Student: The starting design is a 94-residue minibinder against pimeloyl-[acyl-carrier protein] methyl ester esterase from Brevibacillus.

Target: MRTNETILWVPGWGMPSFIWDNWQQSLPEYHHVSVDFSQSDSPSAFYQKVEEAYFENQRKRSTPVSVVGWSLGGMLAQHLATTFPVQSLVLINTTARFVRHQTENQLGWPATSLVRMKRLVRKNRHEVLERFYQSMFPSSEKRLALEKSPILLQQCNWTEEALVAGLEILLSADCRPLLADIHCPCLLFHSLHDPVIPYAAGLELAESLPNATTLSPDYQGHYPFVADSSYLSNEIRRFLRAK

Binder: SAKQEAVELVEYAIKHLEEYGKTGDIVNLELVAGALKMLYRFYLHAIKNKEFKKLVKKLVKIAKSMKKFKKYIEKNYDKVLNDLKKYLEDLKNQ

Backbone model:
């Protein structure tokens, strides 16, 4: 069934634009808008890019907008939902607060790790990206890491400035005060063994959102795209139709 | 251009403020708030009129709470709508 609704897709840090292609092809009844941060050279430019994509859709179509946000993109999607009315929010392996004080280190990363990572991007972009892409995969996904990491590394077109700006958002953004104001239906996927964003942070996020449903994903790490699987796209379709 | 984007955001806010006045549908007021927040965050520098900047800043501050924004707009509807229309023309002509 064709719909006039739009899905806005907001990606994680350092992700090439094609990562959504298979899911979008499996959801042909929707109008798809993918946000591209590859040239966004400041934290403000990231927020602006997301809000402009929303506004451009409103200008052209005046139709309901649902948002799919992954990792960094999930934090930006939470922020968007407090700026504009969002019909539905799908949050994949994300958190309300990426960095945590050491007394909460089971919920996020120390700020010093991101500060070091920003510095290293300026010294050796290639090495930082290579390490990050490999780090998305737990030991149970070693073969997937060997397959996907080189592809992501070869295809990443984010400038050094965009990479640094994305890390600045991860360092500074705190969506926790906003969550009570996100009243739209939310669907959350968070893998049990995500090496980047702890599962416990995903649970905290789900518990803090007024209207949240959680589903178990069919992947183990931070990278949600499973070859030859339509599970997530089918669950997203079911969720968006259930309004 | 930044000026053209600002014009379009103000036009959008006026459109949905008028629709709110006709229907009472809160979604329209949420869209007004969103457009003003975008204007404030990304395009305020395109506005030369100091009184218009003050109005945008004031409305965005109130719109941090949709409950407060709704109350304010309902009490001040005609003034806000007329001011936005006046300032839209100023913005177009600067």
């Amino acid at each position: 069934m064709r719909t006039n609704e739009t899905i806005l897709w907001v990606p994680g840090w350092g992700m090439p634009s094609f990562i959504w292609d298979n899911w979008q092809q499996s959801l042909p009844e929707y109008h798809h808008v993918s946000v591209d941060f590859s040239q966004s050279d400041s934290p403000s430019a990231f927020y602006q890019k997301v809000e402009e994509a929303y506004f451009e859709n409103q200008r052209k179509r005046s139709t309901p907008v649902s948002v799919v946000g992954w990792s960094l993109g999930g934090m930006l999607a939470q922020h968007l939902a407090t700026t504009f009315p969002v019909q539905s929010l799908v949050l994949i392996n994300t958190t309300a607060r990426f960095v945590r004080h050491q007394t909460e280190n089971q919920l996020g990363w120390p700020a010093t790790s991101l500060v070091r990572m920003k510095r290293l991007v300026r010294k050796n972009r290639h090495e930082v990206l290579e390490r990050f892409y490999q780090s998305m995969f737990p030991s149970s996904e070693k073969r997937l890491a060997l397959e996907k990491s080189p592809i992501l590394l070869q295809q990443c077109n984010w400038t050094e400035e965009a990479l640094v700006a994305g890390l600045e958002i991860l360092l500074s953004a705190d969506c926790r005060p906003l969550l009570a104001d996100i009243h739209c239906p939310c669907l959350l996927f968070h893998s049990l063994h995500d090496p980047v964003i702890p599962y416990a942070a995903g649970l905290e996020l789900a518990e803090s959102l007024p209207n949240a449903t959680t589903l178990s994903p069919d992947y183990q790490g931070h990278y949600p795209f499973v070859a030859d699987s339509s599970y997530l796209s089918n669950e997203i379709r079911r969720f968006l139709r259930a309004k | 251009s930044a000026k053209q984007e600002a014009v379009e955001l103000v036009e959008y806010a006026i459109k949905h403020l008028e629709e709110y006045g006709k229907t009472g549908d809160i979604v329209n007021l949420e869209l007004v708030a969103g457009a003003l927040k975008m204007l404030y965050r990304f395009y305020l520098h395109a506005i030369k009129n100091k009184e218009f900047k003050k109005l945008v800043k004031k409305l965005v501050k109130i719109a941090k709470s949709m409950k407060k924004f709704k109350k304010y707009i309902e009490k001040n509807y005609d003034k806000v709508l007329n001011d936005l229309k006046k300032y839209l023309e100023d913005l177009k002509n600067q």

How does it sit?

Tutor: All structures and binding effects here are computed, not measured. On binder helix 1, E5 and E8 form salt bridges with target R59, while L9 and Y12 lie against target F55. On helix 2, E30 and L31 meet target loop residue P85, and K37, M38, R41, F42 and Y43 engage the target helices carrying E51 and T83.

Student: Binder Y12 touches target F55 and hydrogen-bonds to Q58, while binder R41 bonds with target E51 and T83. What does Y12F/R41K do to binding?

Tutor: Predicted binding becomes much stronger, making this mutant the template for further substitutions. F12 loses the hydrogen bond but keeps its packing, and K41 keeps both bonds. Binder E8 gains contact with target F55, and binder E5 loses its salt bridge. A less polar ring may suit this patch, but neither substitution is isolated.

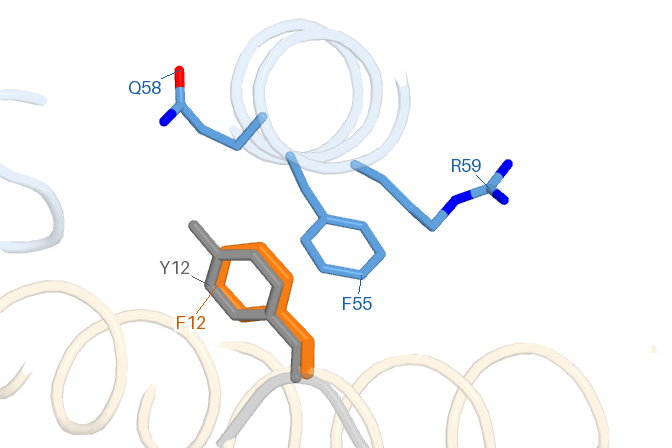
Y12F beside target F55, Q58 and R59, with the old side chain gray, the new orange and target residues blue. Each close-up shows one of several predicted models, with close polar atoms joined by dashes; the text goes by what most predictions agree on, which may be fewer bonds.

Student: Binder L31 touches target P85, and M38 nestles among target E51, E52, F55 and F84. After L31I/M38N, how well does it bind?

Tutor: Probably far less well, and no reliable pose emerges. Short, polar asparagine likely cannot replace methionine against the aromatic rings, though isoleucine may contribute.

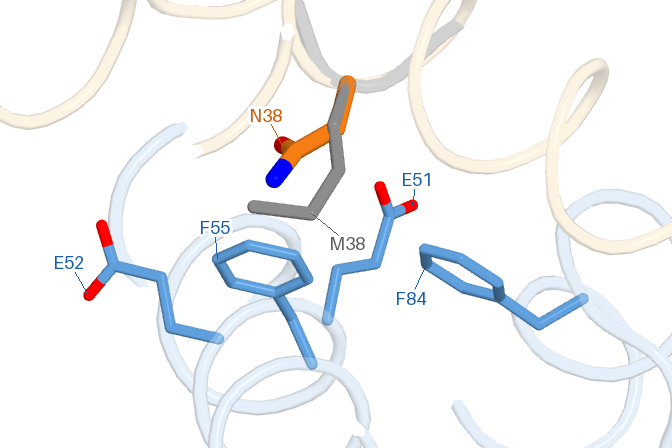
M38N laid onto the earlier pose, with target E51, E52, F55 and F84.

Student: Binder F12 rests on target F55 and Q58, while G34 grazes target T83 and F84. Is F12M/G34F deleterious?

Tutor: Yes, severely in the prediction, which finds no dependable placement. Phenylalanine may not fit where glycine sits, and losing the ring at 12 may also cost.

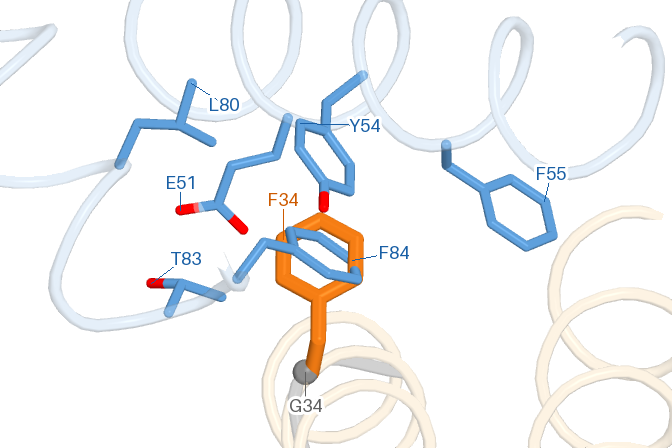
G34F laid onto the earlier pose, with target residues including T83 and F84.

Student: Binder M38 reaches target E52 among others, and F42 lies on target Y47, Q48 and E51. What follows from M38L/F42Y?

Tutor: Modelled binding becomes much weaker. L38 loses target E52, while Y42 leaves target Y47 but hydrogen-bonds to E51 and the Q48 backbone. Binder K37 also loses its bond to target T82. Branched leucine may fit less well than flexible methionine, though either substitution could be responsible.

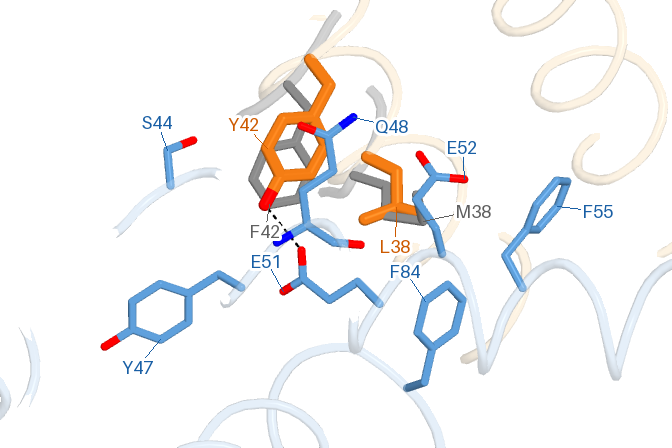
M38L/F42Y with target residues including Y47, Q48, E51 and E52.

Student: Binder A35 only brushes target F84, and Y43 hydrogen-bonds to target Q48 and E52. How well does A35L/Y43K bind?

Tutor: Probably much less well than the template, with its position uncertain. Lysine could complement target E52 in charge, yet may miss tyrosine's bonding geometry, and leucine may crowd the interface.

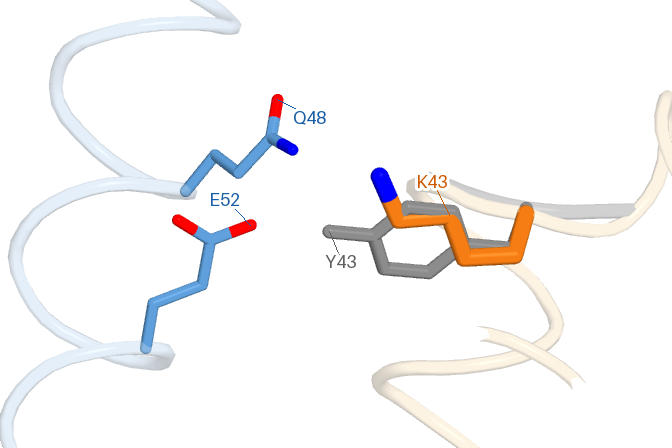
Y43K laid onto the earlier pose, with target Q48 and E52.

Student: With binder G34 near target F84 and binder F42 against target Y47, does G34Q/F42P harm binding?

Tutor: Yes, the predicted harm is large, and no convincing complex results. Proline lacks the backbone hydrogen a helix uses and may distort helix 2, while glutamine may need more room than position 34 offers.

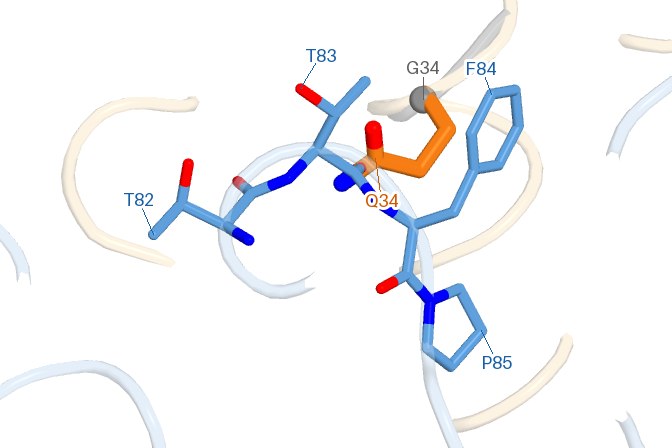
G34Q laid onto the earlier pose, with target T82, T83, F84 and P85.

Student: Binder K41 bonds with target E51 and T83, and F42 contacts target Y47, Q48 and E51. What consequence does K41R/F42Y have?

Tutor: Computed binding becomes stronger, and this is the new template. R41 keeps both bonds, while Y42 adds hydrogen bonds to target E51 and the Q48 backbone, which plausibly help, although arginine may share the credit. In hindsight, M38L looks the likelier culprit in M38L/F42Y.

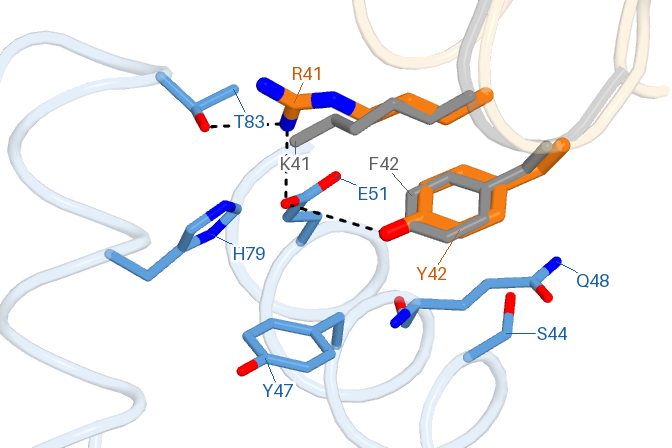
K41R/F42Y with target residues including Q48, E51 and T83.

Student: Binder L31 now touches target Y54 and P85, and Y42 holds those hydrogen bonds. How does binding fare after L31Y/Y42T?

Tutor: It is probably far weaker. Y31 gains a hydrogen bond to target Q58, but T42 merely touches target Q48. Threonine seems too short to do tyrosine's work.

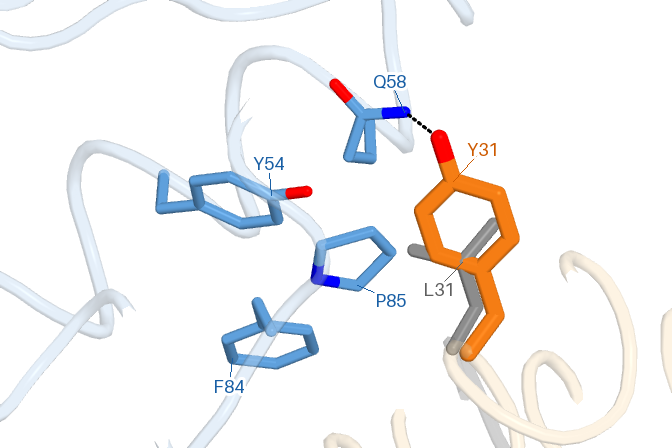
L31Y with target Y54, Q58, F84 and P85.

Student: Binder E8 touches target F55 and pairs with R59, and Y42 bonds with target Q48 and E51. Is E8K/Y42P detrimental?

Tutor: Yes, a large loss is expected, with no trustworthy pose. Lysine may repel target R59, while proline removes the ring and hydroxyl and may strain the helix.

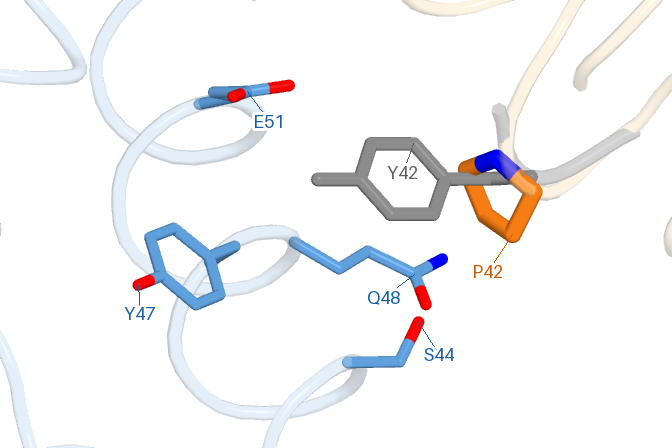
Y42P laid onto the earlier pose, with target S44, Y47, Q48 and E51.

Student: Binder L31 covers target Y54 and P85, and R41 links target E51 and T83. What is the effect of L31K/R41N?

Tutor: Predicted binding weakens greatly, leaving the arrangement unresolved. Asparagine cannot form the salt bridge, and lysine's charge probably suits the nonpolar patch poorly.

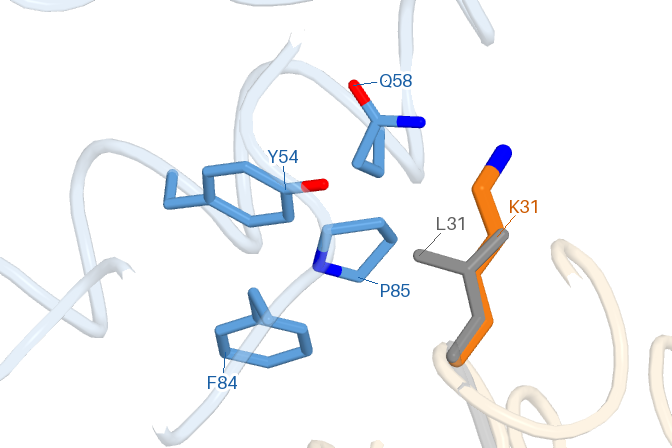
L31K laid onto the earlier pose, with target Y54, Q58, F84 and P85.

Student: Binder V27 scarcely reaches target P85, and V60 on binder helix 3 has no steady target contact. After V27I/V60A, how well does it bind?

Tutor: Probably about as well as before, so the template stays. I27 settles against target P85 and A60 remains outside the interface. That extra packing apparently adds little.

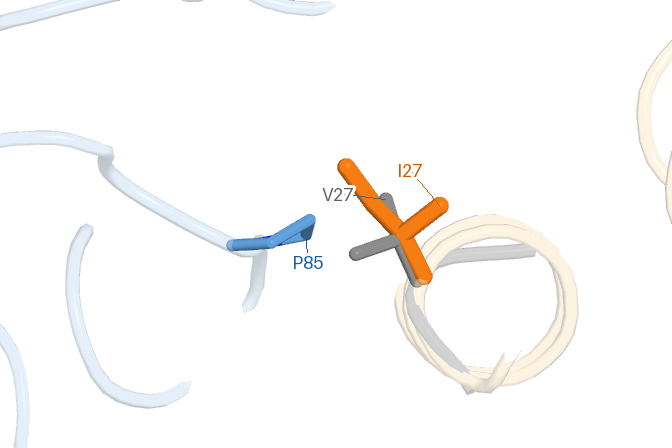
V27I beside target P85.

Student: Binder Y42 bonds with target Q48 and E51, whereas K71 on binder helix 4 makes no lasting target contact. Is Y42H/K71E deleterious?

Tutor: Yes, modelled binding is weaker. H42 touches target Y47 and Q48 and keeps a hydrogen bond to target E51, but loses the backbone bond. Since E71 stays out of contact, histidine is the likelier cause.

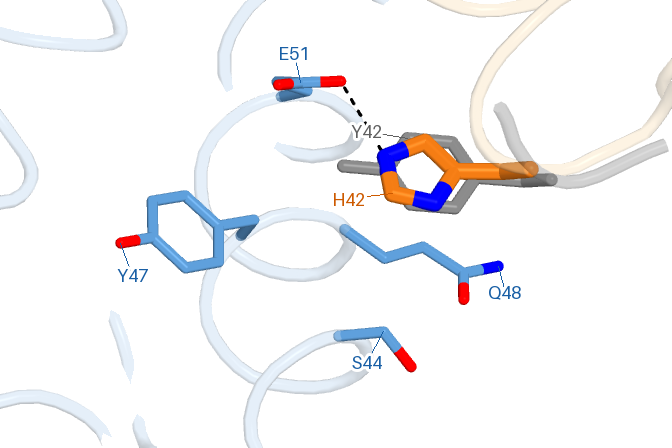
Y42H with target S44, Y47, Q48 and E51.

Student: Binder E30 leans on target P85, and G34 skims target T83 and F84. What does E30V/G34L do?

Tutor: Binding is predicted to become much weaker, without a credible pose. Bulk at 34 is again suspect, though valine also favors helices less than glutamate does.

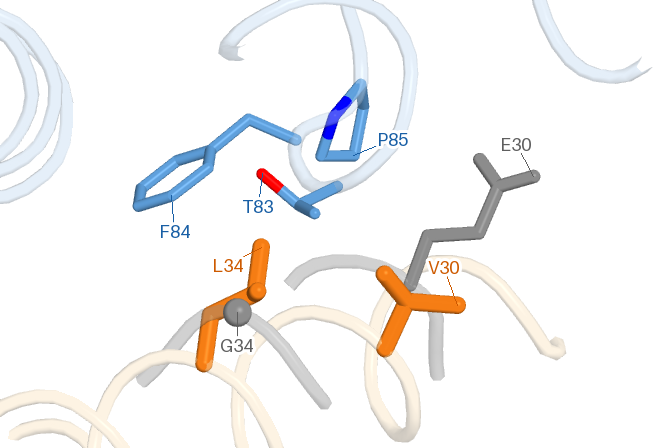
E30V/G34L with target T83, F84 and P85.

Student: Binder E8 pairs with target R59 but lies near target E56, and E30 touches target P85. How well does E8D/E30Q bind?

Tutor: Probably better, and it becomes the template. D8 contacts target F55 and R59, giving up both the salt bridge and the close approach to E56. Q30 still touches target P85. Reduced repulsion may explain the gain, but the two substitutions cannot be separated.

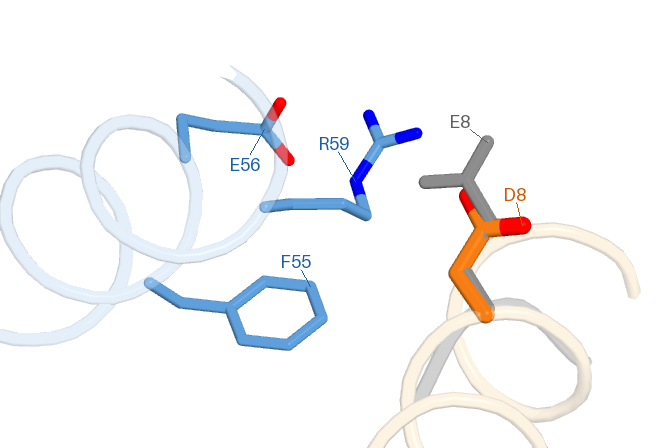
E8D with target F55, E56 and R59.

Student: Binder D8 now rests on target F55 and R59, with G34 still beside target T83 and F84. Does D8P/G34I hurt?

Tutor: Yes, heavily by prediction, and the binder has no clear placement. Proline may disrupt helix 1, and isoleucine may hold helix 2 off the target.

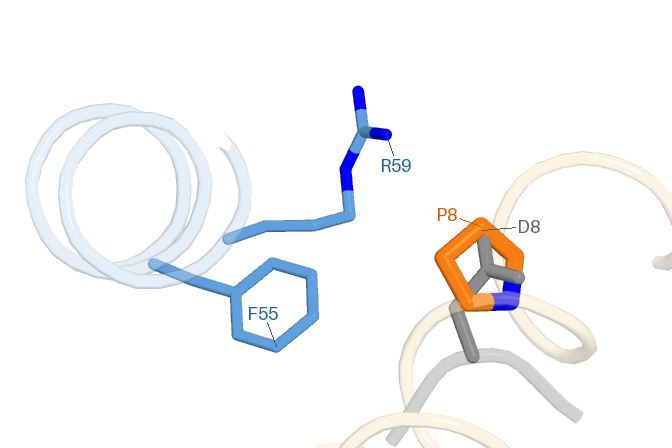
D8P with target F55 and R59.

Student: Binder M38 lies against target E51, E52, F55 and F84, and Y43 bonds with target Q48 and E52. What consequence does M38N/Y43K have?

Tutor: Computed binding becomes far weaker, with no reliable structure. Both substitutions appear in earlier poor mutants, suggesting that the packing and hydrogen bonds matter, though neither appears alone.

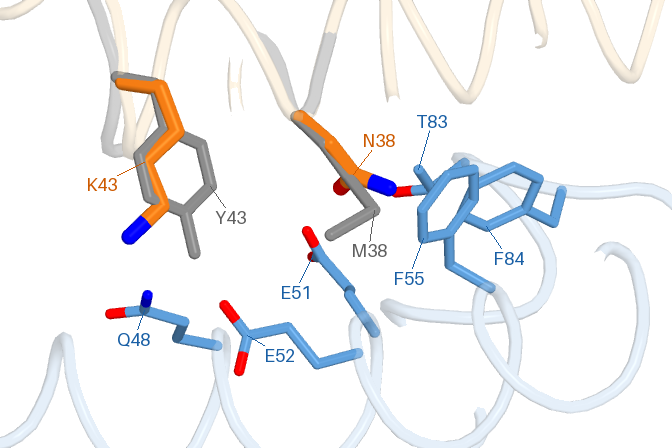
M38N/Y43K laid onto the earlier pose, with target residues including Q48, E52, F55 and F84.

Student: Binder A35 lightly touches target F84, while K37 contacts target T83 and hydrogen-bonds to the T82 backbone. How is binding after A35W/K37S?

Tutor: Probably much weaker. W35 reaches target Y54, F55, Q58 and F84, but S37 loses contact, and binder R41 loses its bond to target T83. Added packing seemingly cannot replace those anchors, or the large ring itself disturbs them.

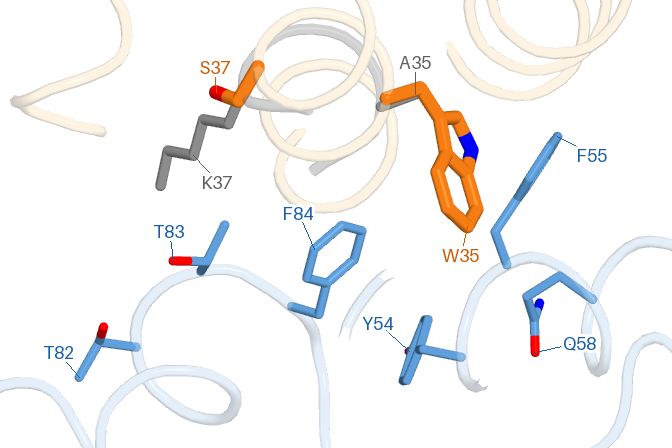
A35W/K37S with target Y54, F55, Q58, T82, T83 and F84.

Student: Binder L31 sits on target Y54 and P85, and G34 just meets target T83 and F84. Is L31H/G34A deleterious?

Tutor: Yes, predicted binding falls sharply. H31 hydrogen-bonds to target Y54 and Q58, and A34 presses on target F84. However, binder K37 loses target T82 and T83, and binder R41 loses its hydrogen bond. Even a methyl group may displace helix 2, although histidine could also be responsible.

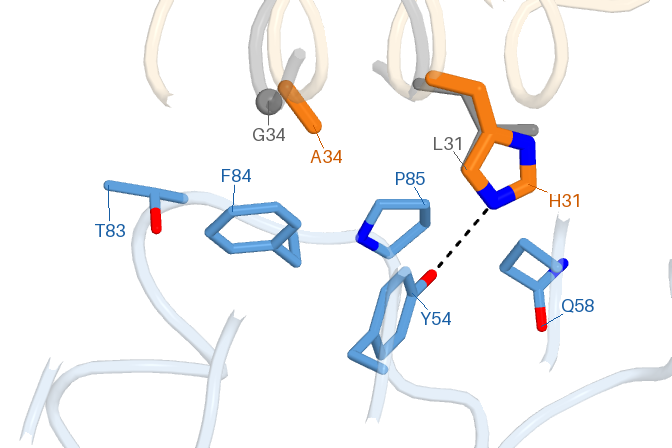
L31H/G34A with target Y54, Q58, T83, F84 and P85.

Student: Which design is best overall?

Tutor: The template carrying E8D/Y12F/E30Q/F42Y, with position 41 back to arginine: SAKQEAVDLVEFAIKHLEEYGKTGDIVNLQLVAGALKMLYRYYLHAIKNKEFKKLVKKLVKIAKSMKKFKKYIEKNYDKVLNDLKKYLEDLKNQ

It has a confidently modelled interface and is predicted to bind far better than the start.

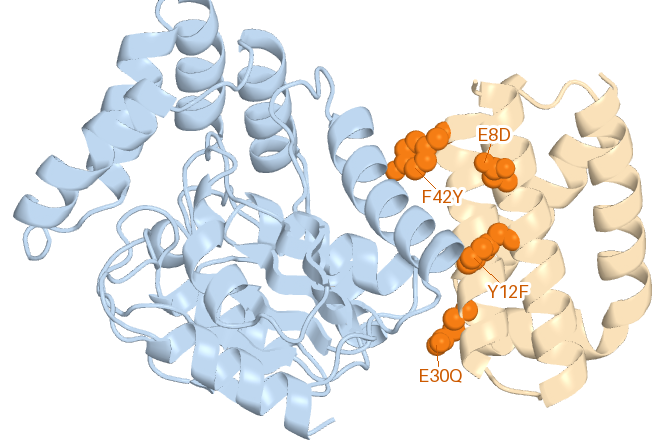
The final complex, with the target pale blue, the binder pale orange and side chains differing from the start as orange spheres.

Student: What does this target want from a binder?

Tutor: Because substitutions come in pairs, individual preferences are inferences. The predictions favor nonpolar packing: L9 and F12 on target F55, L31 on target Y54 and P85, and flexible M38 against target F55 and F84. Around these, they favor polar anchors with reach: K37 to the target T82 backbone, positive R41 to target E51 and T83, and Y42 and Y43 hydrogen-bonding around target Q48, E51 and E52. Short D8 together with neutral Q30 is also preferred.

They favor keeping binder G34 and A35 small, and avoiding proline in the contact helices, shorter side chains at 38, and new contacts that come at the expense of the polar anchors.